User: I have a nanobody and its target, a barstar family protein from an Erysipelotrichia bacterium.

Target: MNIYILNGKMFTTKKEAYSYLKRILPLPTYFSNNLDSLYDCLVDYLQNATIILINQKDLLDNLNDYGKNIIDVFEDVTKNVENFTFIKQ

Starting nanobody: QVQLQESGGGLVQPGGSLRLSCAASGSNFRLYIMGWYRQAPGKQREQVATIMRYEGTEYADSVKGRFTISRDNAKNTVYLQMNSLKPEDTAVYYCNAYNPVVRLGPDTSWGQGTQVTVSS

Predicted starting complex, target first:
């Protein structure tokens, strides 16, 4: 079981969000900085993981609807991957 | 598993437009990659347009710039706006839902199809 902590304060722009996600999560080199690639990579590579998002208000304040869509990706992965947990603070 | 029902087909003159709809029933529509395919008599079914879960779309070269795929997850519906129609667009159009579930094989559903005829 791997635990990853994502800090919503680090999601300052769309570009910085993907740079940050690549630093924290074990995403493959073919990850292409979009929501569909993020979903596929999480499903394929982050089995048996817990993702804890702290400061989600900052994520939403910074990225608005796109931030909500990022949260949706993590939520949706929990529906398709056994032992993938997403916790929001 | 989703069940799919297409609508909006019909007879239209060259240069005209149609909007196809595909209503899905069942759970987890948002998780499906949705697509439109078409099959003319005597030909193999071919991809027309695909829309990913969140952002991506892909089109066959023959329809780029003329057709637009979109989805409304709140209504569990995918659309194909077809503009500048040509006789070669004549076919039965099928809606497809795809979720690549690795261990059980891909989860694929098809609609019954809707006829589009482009004729003078």

How does the starting design sit?

Reply: The structures and binding outcomes here all come from computation, not experiment. Numbering runs sequentially along each chain, with no antibody scheme.

The nanobody meets a largely helical, acidic face. In CDR1, R30 forms salt bridges with target D72 and D76, while L31 rests against D76 and K79. In CDR2, M52 touches target D36, and the backbone from R53 to G56 hydrogen-bonds to it. R53 pairs with target D40. Y54 nestles among target L35, Y39 and V73 and hydrogen-bonds to D76, while E55 hydrogen-bonds to Y66 and the L35 backbone.

Each design is compared with the template, meaning the best design so far.

User: Do P100S and V102G improve binding?

Reply: Yes, predicted binding improves, and this becomes the template. Neither CDR3 position holds a steady contact beforehand. Now the S100 backbone hydrogen-bonds to target N80, while G102 still makes no lasting contact. Losing a rigid proline and a branched valine may let the loop settle against the target, though their effects can't be separated.

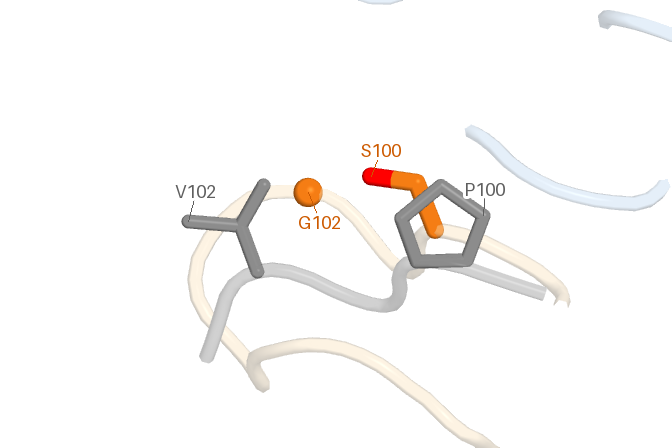
P100S and V102G, with old side chains gray and new ones orange; target residues, blue in the close-ups, are too distant to be drawn here. Only one of the repeated predictions is pictured each time, with dashes for its possible hydrogen bonds; some don't hold up in repeat predictions, and the text doesn't count them.

User: Would E55W with S100L make it stick better?

Reply: No, predicted binding is far worse. No reliable complex emerges, so the new contacts are unknown. Tryptophan cannot accept hydrogen bonds as E55 does at target L35 and Y66, which is a plausible cause, although the larger CDR3 side chain could also contribute.

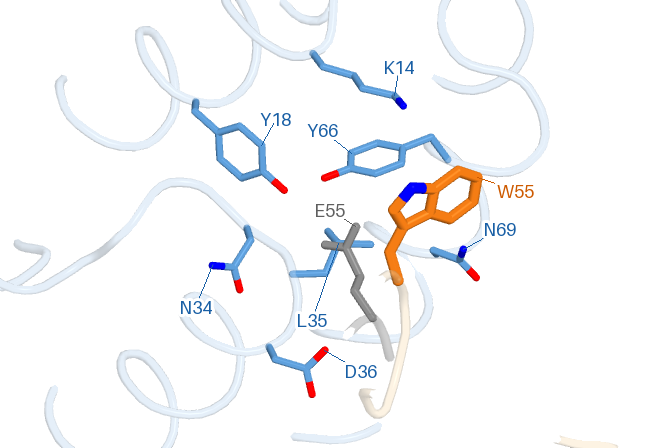
E55W near target N34, L35, D36 and Y66.

User: Rate Y54R with R103H: helps, hurts or neutral?

Reply: It hurts badly in the prediction, with no dependable placement on the target. R103 has no steady contact in this template, so suspicion falls on Y54. Arginine might seem suited to an acidic face, but probably fits poorly where the ring lies against target L35, Y39 and V73.

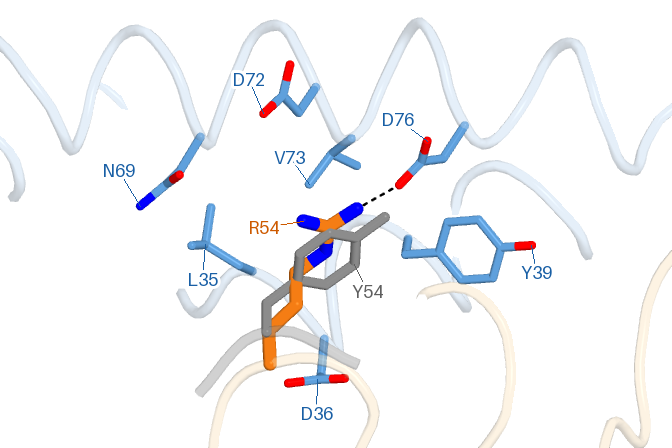
Y54R among target L35, Y39, V73 and D76.

User: Can I order R53H with E55K without losing binding?

Reply: No, expect a steep drop. The binder's position becomes too uncertain to read contacts. Histidine is shorter than arginine and mostly neutral, so it probably forfeits the salt bridge to target D40. Lysine, meanwhile, puts a hydrogen-bond donor where E55 serves as an acceptor.

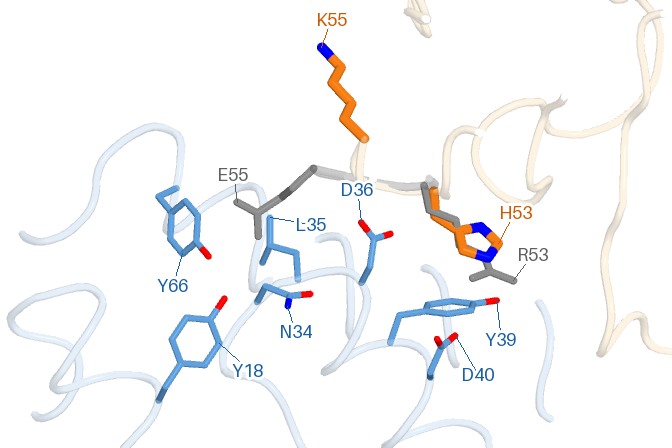
R53H and E55K near target L35, D36, D40 and Y66.

User: Which way does affinity move with N99R and V101G?

Reply: Upward in the prediction, so both edits enter the template. R99 loses the asparagine's faint contact with target Y39 and N80. But where V101 only grazes N80, the G101 backbone hydrogen-bonds to it. Binder R103 now bonds to the target K79 backbone, and R53 adds a salt bridge to D36, though G56 loses its bond there. Glycine may let CDR3 wrap around N80, but neither edit is tested alone.

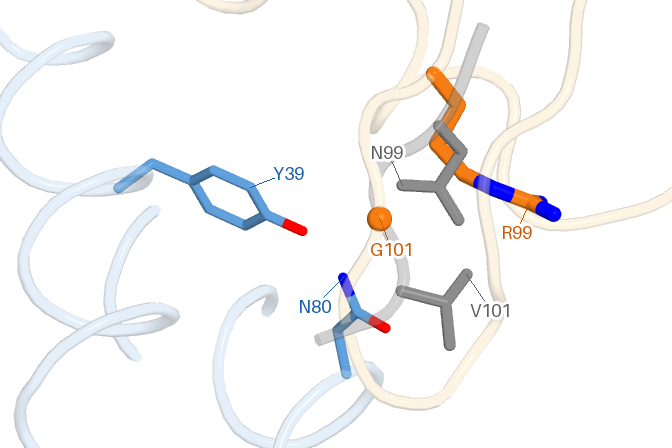
N99R and V101G beside target Y39 and N80.

User: Do N28I and G102T improve binding?

Reply: No, predicted binding is worse. In CDR1, I28 loses a slight touch on target K79. T102 brushes V43, Q47, N80 and V81, more than glycine reaches, yet binder G101, R103 and L104 lose backbone hydrogen bonds to N80. A branched side chain may distort this turn.

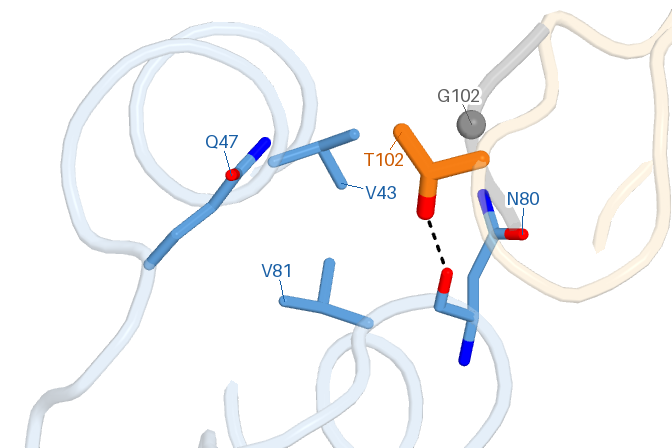
G102T near target V43, Q47, N80 and V81.

User: What about R30P with R103K: does it stick better?

Reply: No, it is expected to bind less well. Proline gives up the salt bridges to target D72 and D76 and only skims D76. K103 keeps the backbone bonds to N80 but loses arginine's bond to the K79 backbone. Either loss could explain the decline.

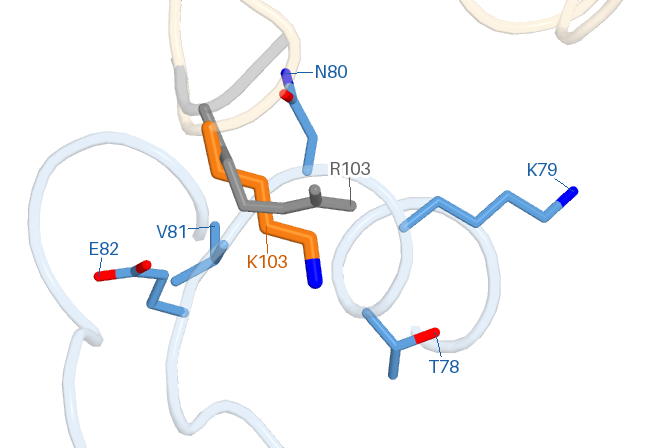
R103K beside target K79, N80, V81 and E82.

User: How would you rate N28V with L31F?

Reply: It hurts, with a large predicted loss. V28 drops the light contact with target K79. F31 keeps leucine's contacts with Y39 and D76 and adds K79, but neighboring binder R30 loses its salt bridge to D72. The ring may displace R30, though these changes don't fully explain so large a fall.

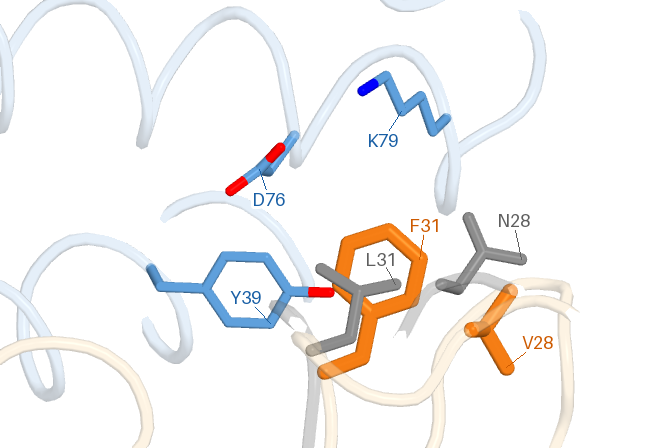
L31F and N28V, with target Y39, D76 and K79.

User: Is S100G with G102S safe to order?

Reply: No, modelled binding falls sharply. Position 100 loses its slight contact with target D40, and position 102 its slight contacts with V43 and N80. Binder G101 and R103 also lose backbone bonds to N80. Moving the glycine probably changes the shapes the loop can adopt.

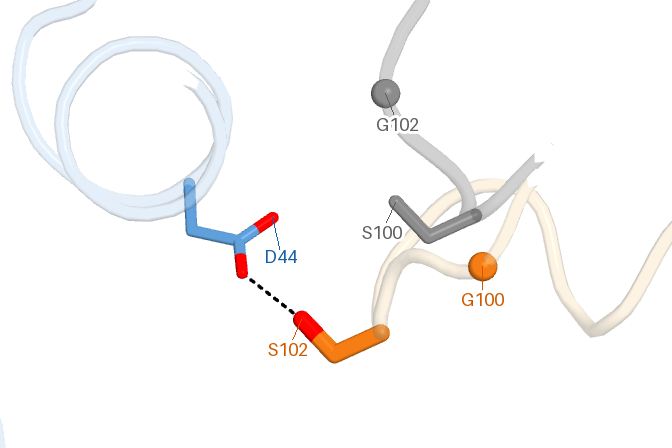
G102S and S100G near target D44, with the old binder laid onto the new pose.

User: Where does affinity go with E55R and S100D?

Reply: Downward, by the prediction. R55 keeps none of glutamate's contacts with target N34, L35, D36 and Y66. D100 also brings a negative charge near target D40, where serine is neutral. Lost hydrogen bonds and repulsion may both contribute.

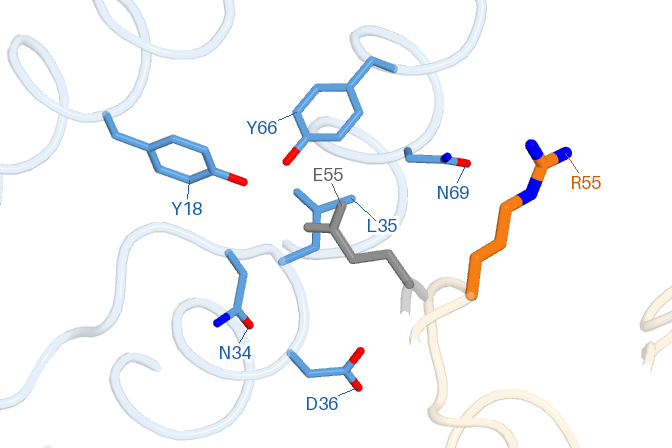
E55R near target N34, L35, D36 and Y66.

User: Do R53I and L104M improve binding?

Reply: No, computed binding is much worse. I53 keeps the backbone bond to target D36 and the contact with Y39, but cannot form arginine's salt bridges to D36 and D40. M104 loses its hold on N80, and binder R30 lets go of D72. Hydrophobic contact alone seems insufficient at 53, though the losses are spread across the loops.

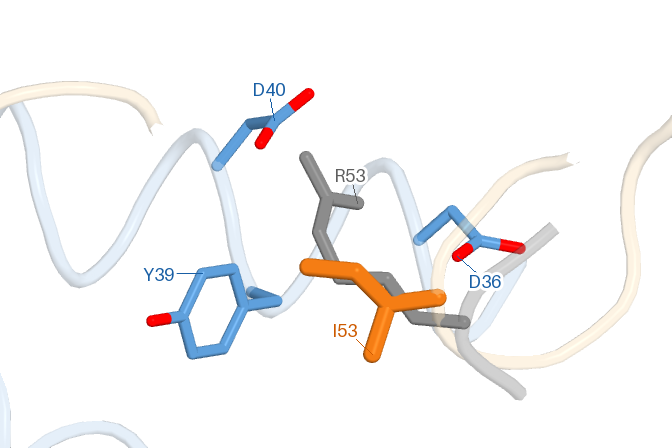
R53I beside target D36, Y39 and D40.

User: Would M52L with Y54M stick better?

Reply: No, it is predicted to be far weaker, and no trustworthy bound arrangement appears. Leucine alters the side chain lying against target D36. Methionine at 54 is hydrophobic, but lacks tyrosine's flat ring and the hydroxyl that bonds to D76, making it the likelier cause.

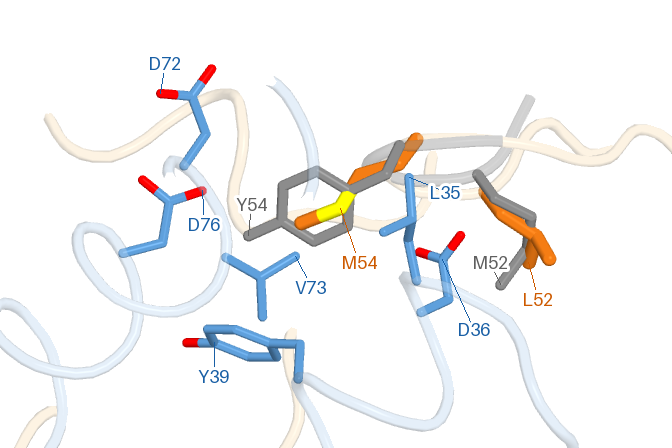
M52L and Y54M near target L35, D36, Y39, V73 and D76.

User: Y54S with G101A: helps, hurts or neutral?

Reply: It hurts greatly in the prediction, leaving the binding position unresolved. Serine has a hydroxyl, but is probably too short to reach target D76 or fill the space beside L35 and V73. Alanine may also restrict the turn where G101 bonds to N80.

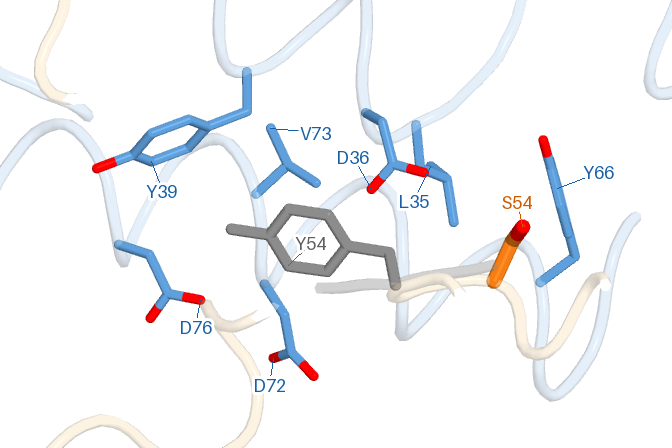
Y54S among target L35, Y39, V73 and D76.

User: Could I order E55W with R103E and keep binding?

Reply: No, a large loss is predicted. W55 lies against target D65 and Y66 without glutamate's hydrogen bonds, while E103 loses all of arginine's contacts with K79, N80 and E82. The binder shifts, bringing Y54 against target N69 and D72. Those new contacts apparently cannot replace the lost bonds.

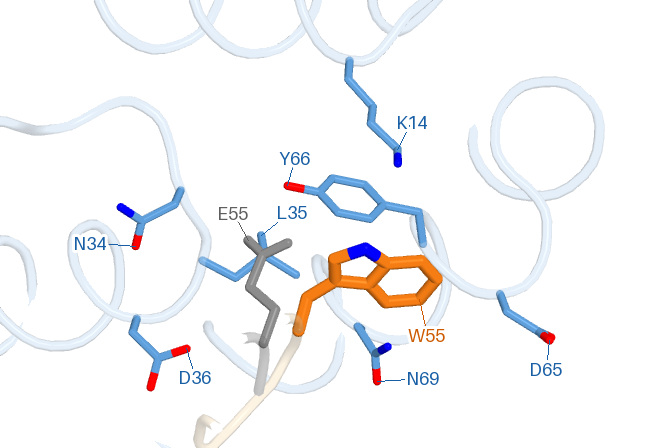
E55W near target L35, D65, Y66 and N69.

User: Which direction does affinity take with R53H and E55N?

Reply: Steeply downward, as modelled. H53 retains the backbone bond to target D36 and contact with Y39, but loses the salt bridges. N55 merely brushes D36, probably being too short to reproduce glutamate's bonds to L35 and Y66. Binder G101 and R103 also lose bonds to N80.

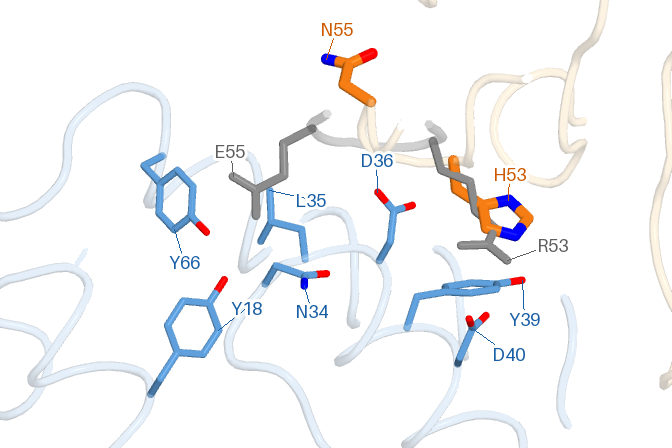
R53H and E55N near target L35, D36, D40 and Y66.

User: Do E58N and R99L improve binding?

Reply: Yes, the prediction improves, and this is the new template. Position 58, in CDR2, has no steady contact either way, and L99 adds only a light touch on target N80. Binder G56 regains its bond to D36, while R53 loses its salt bridge there. Removing an acid may suit this acidic target, but a positive charge goes too, and the contacts don't clearly explain the gain.

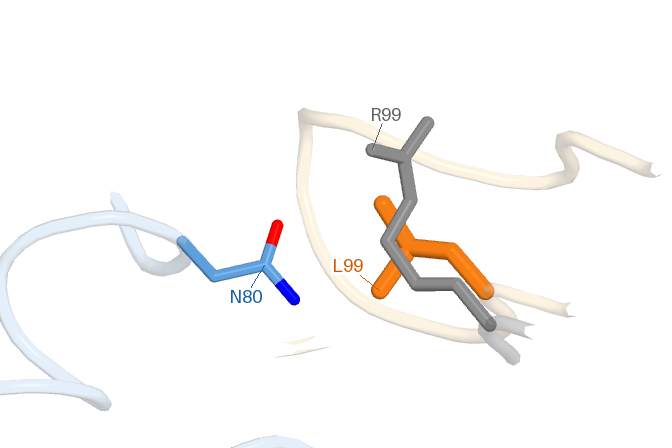
R99L beside target N80.

User: And do L99Q and G101Y make it stick better?

Reply: No, predicted binding is far worse. Q99 grazes target N80 much as leucine does. Y101 leans on N80 but loses glycine's backbone bond, and binder R103 loses its bonds to K79 and N80. The bulky ring probably holds the loop away.

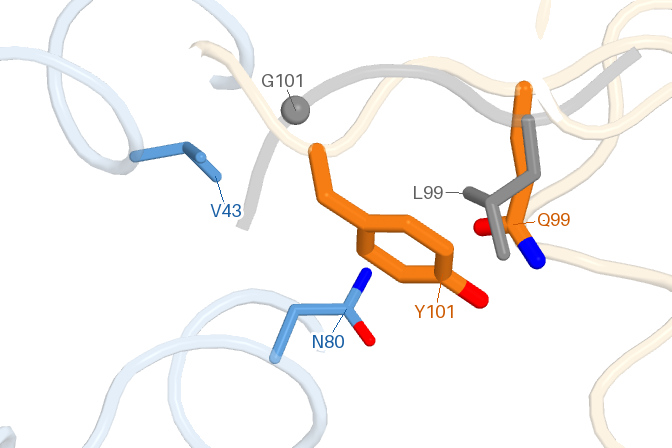
G101Y and L99Q near target V43 and N80.

User: Which design is best overall?

Reply: The one carrying E58N, N99L, P100S, V101G and V102G relative to the start. Its predicted binding is far better, and its interface is modelled with confidence.

Final nanobody: QVQLQESGGGLVQPGGSLRLSCAASGSNFRLYIMGWYRQAPGKQREQVATIMRYEGTNYADSVKGRFTISRDNAKNTVYLQMNSLKPEDTAVYYCNAYLSGGRLGPDTSWGQGTQVTVSS

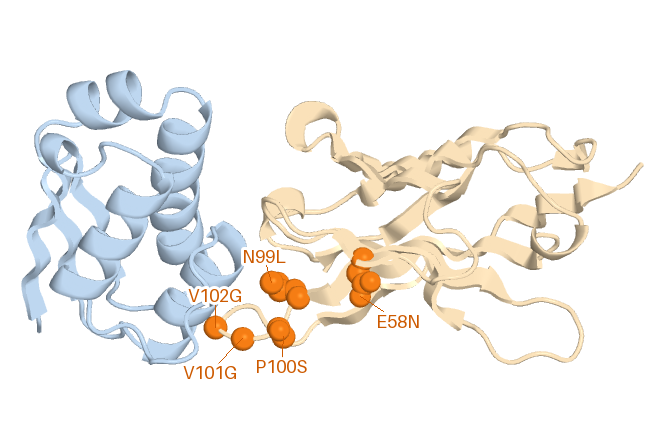
The final complex, with the target pale blue, the binder pale orange and side chains that differ from the start as orange spheres.

User: What does this target want from a binder?

Reply: The predictions favor keeping the CDR2 core, whose backbone cradles target D36. That means a long positive side chain, R53, for D40; an aromatic ring with a hydroxyl, Y54, for L35, Y39, V73 and D76; and a long hydrogen-bond acceptor, E55, for Y66 and the L35 backbone. In CDR1, they favor R30 facing target D72 and D76, with a modestly sized L31 beside it.

In CDR3, they favor glycines at 101 and 102, which appear to let the backbone of G101, R103 and L104 bond to target N80, with R103 also reaching the K79 backbone.

They argue against side chains at those glycines, acids at binder 100 or 103, and trading salt bridges or hydrogen bonds for hydrophobic bulk. Even on this acidic face, positive charge at binder 54 or 55 appears only in designs predicted to bind worse. Since every design pairs edits, these preferences for individual positions remain inferences.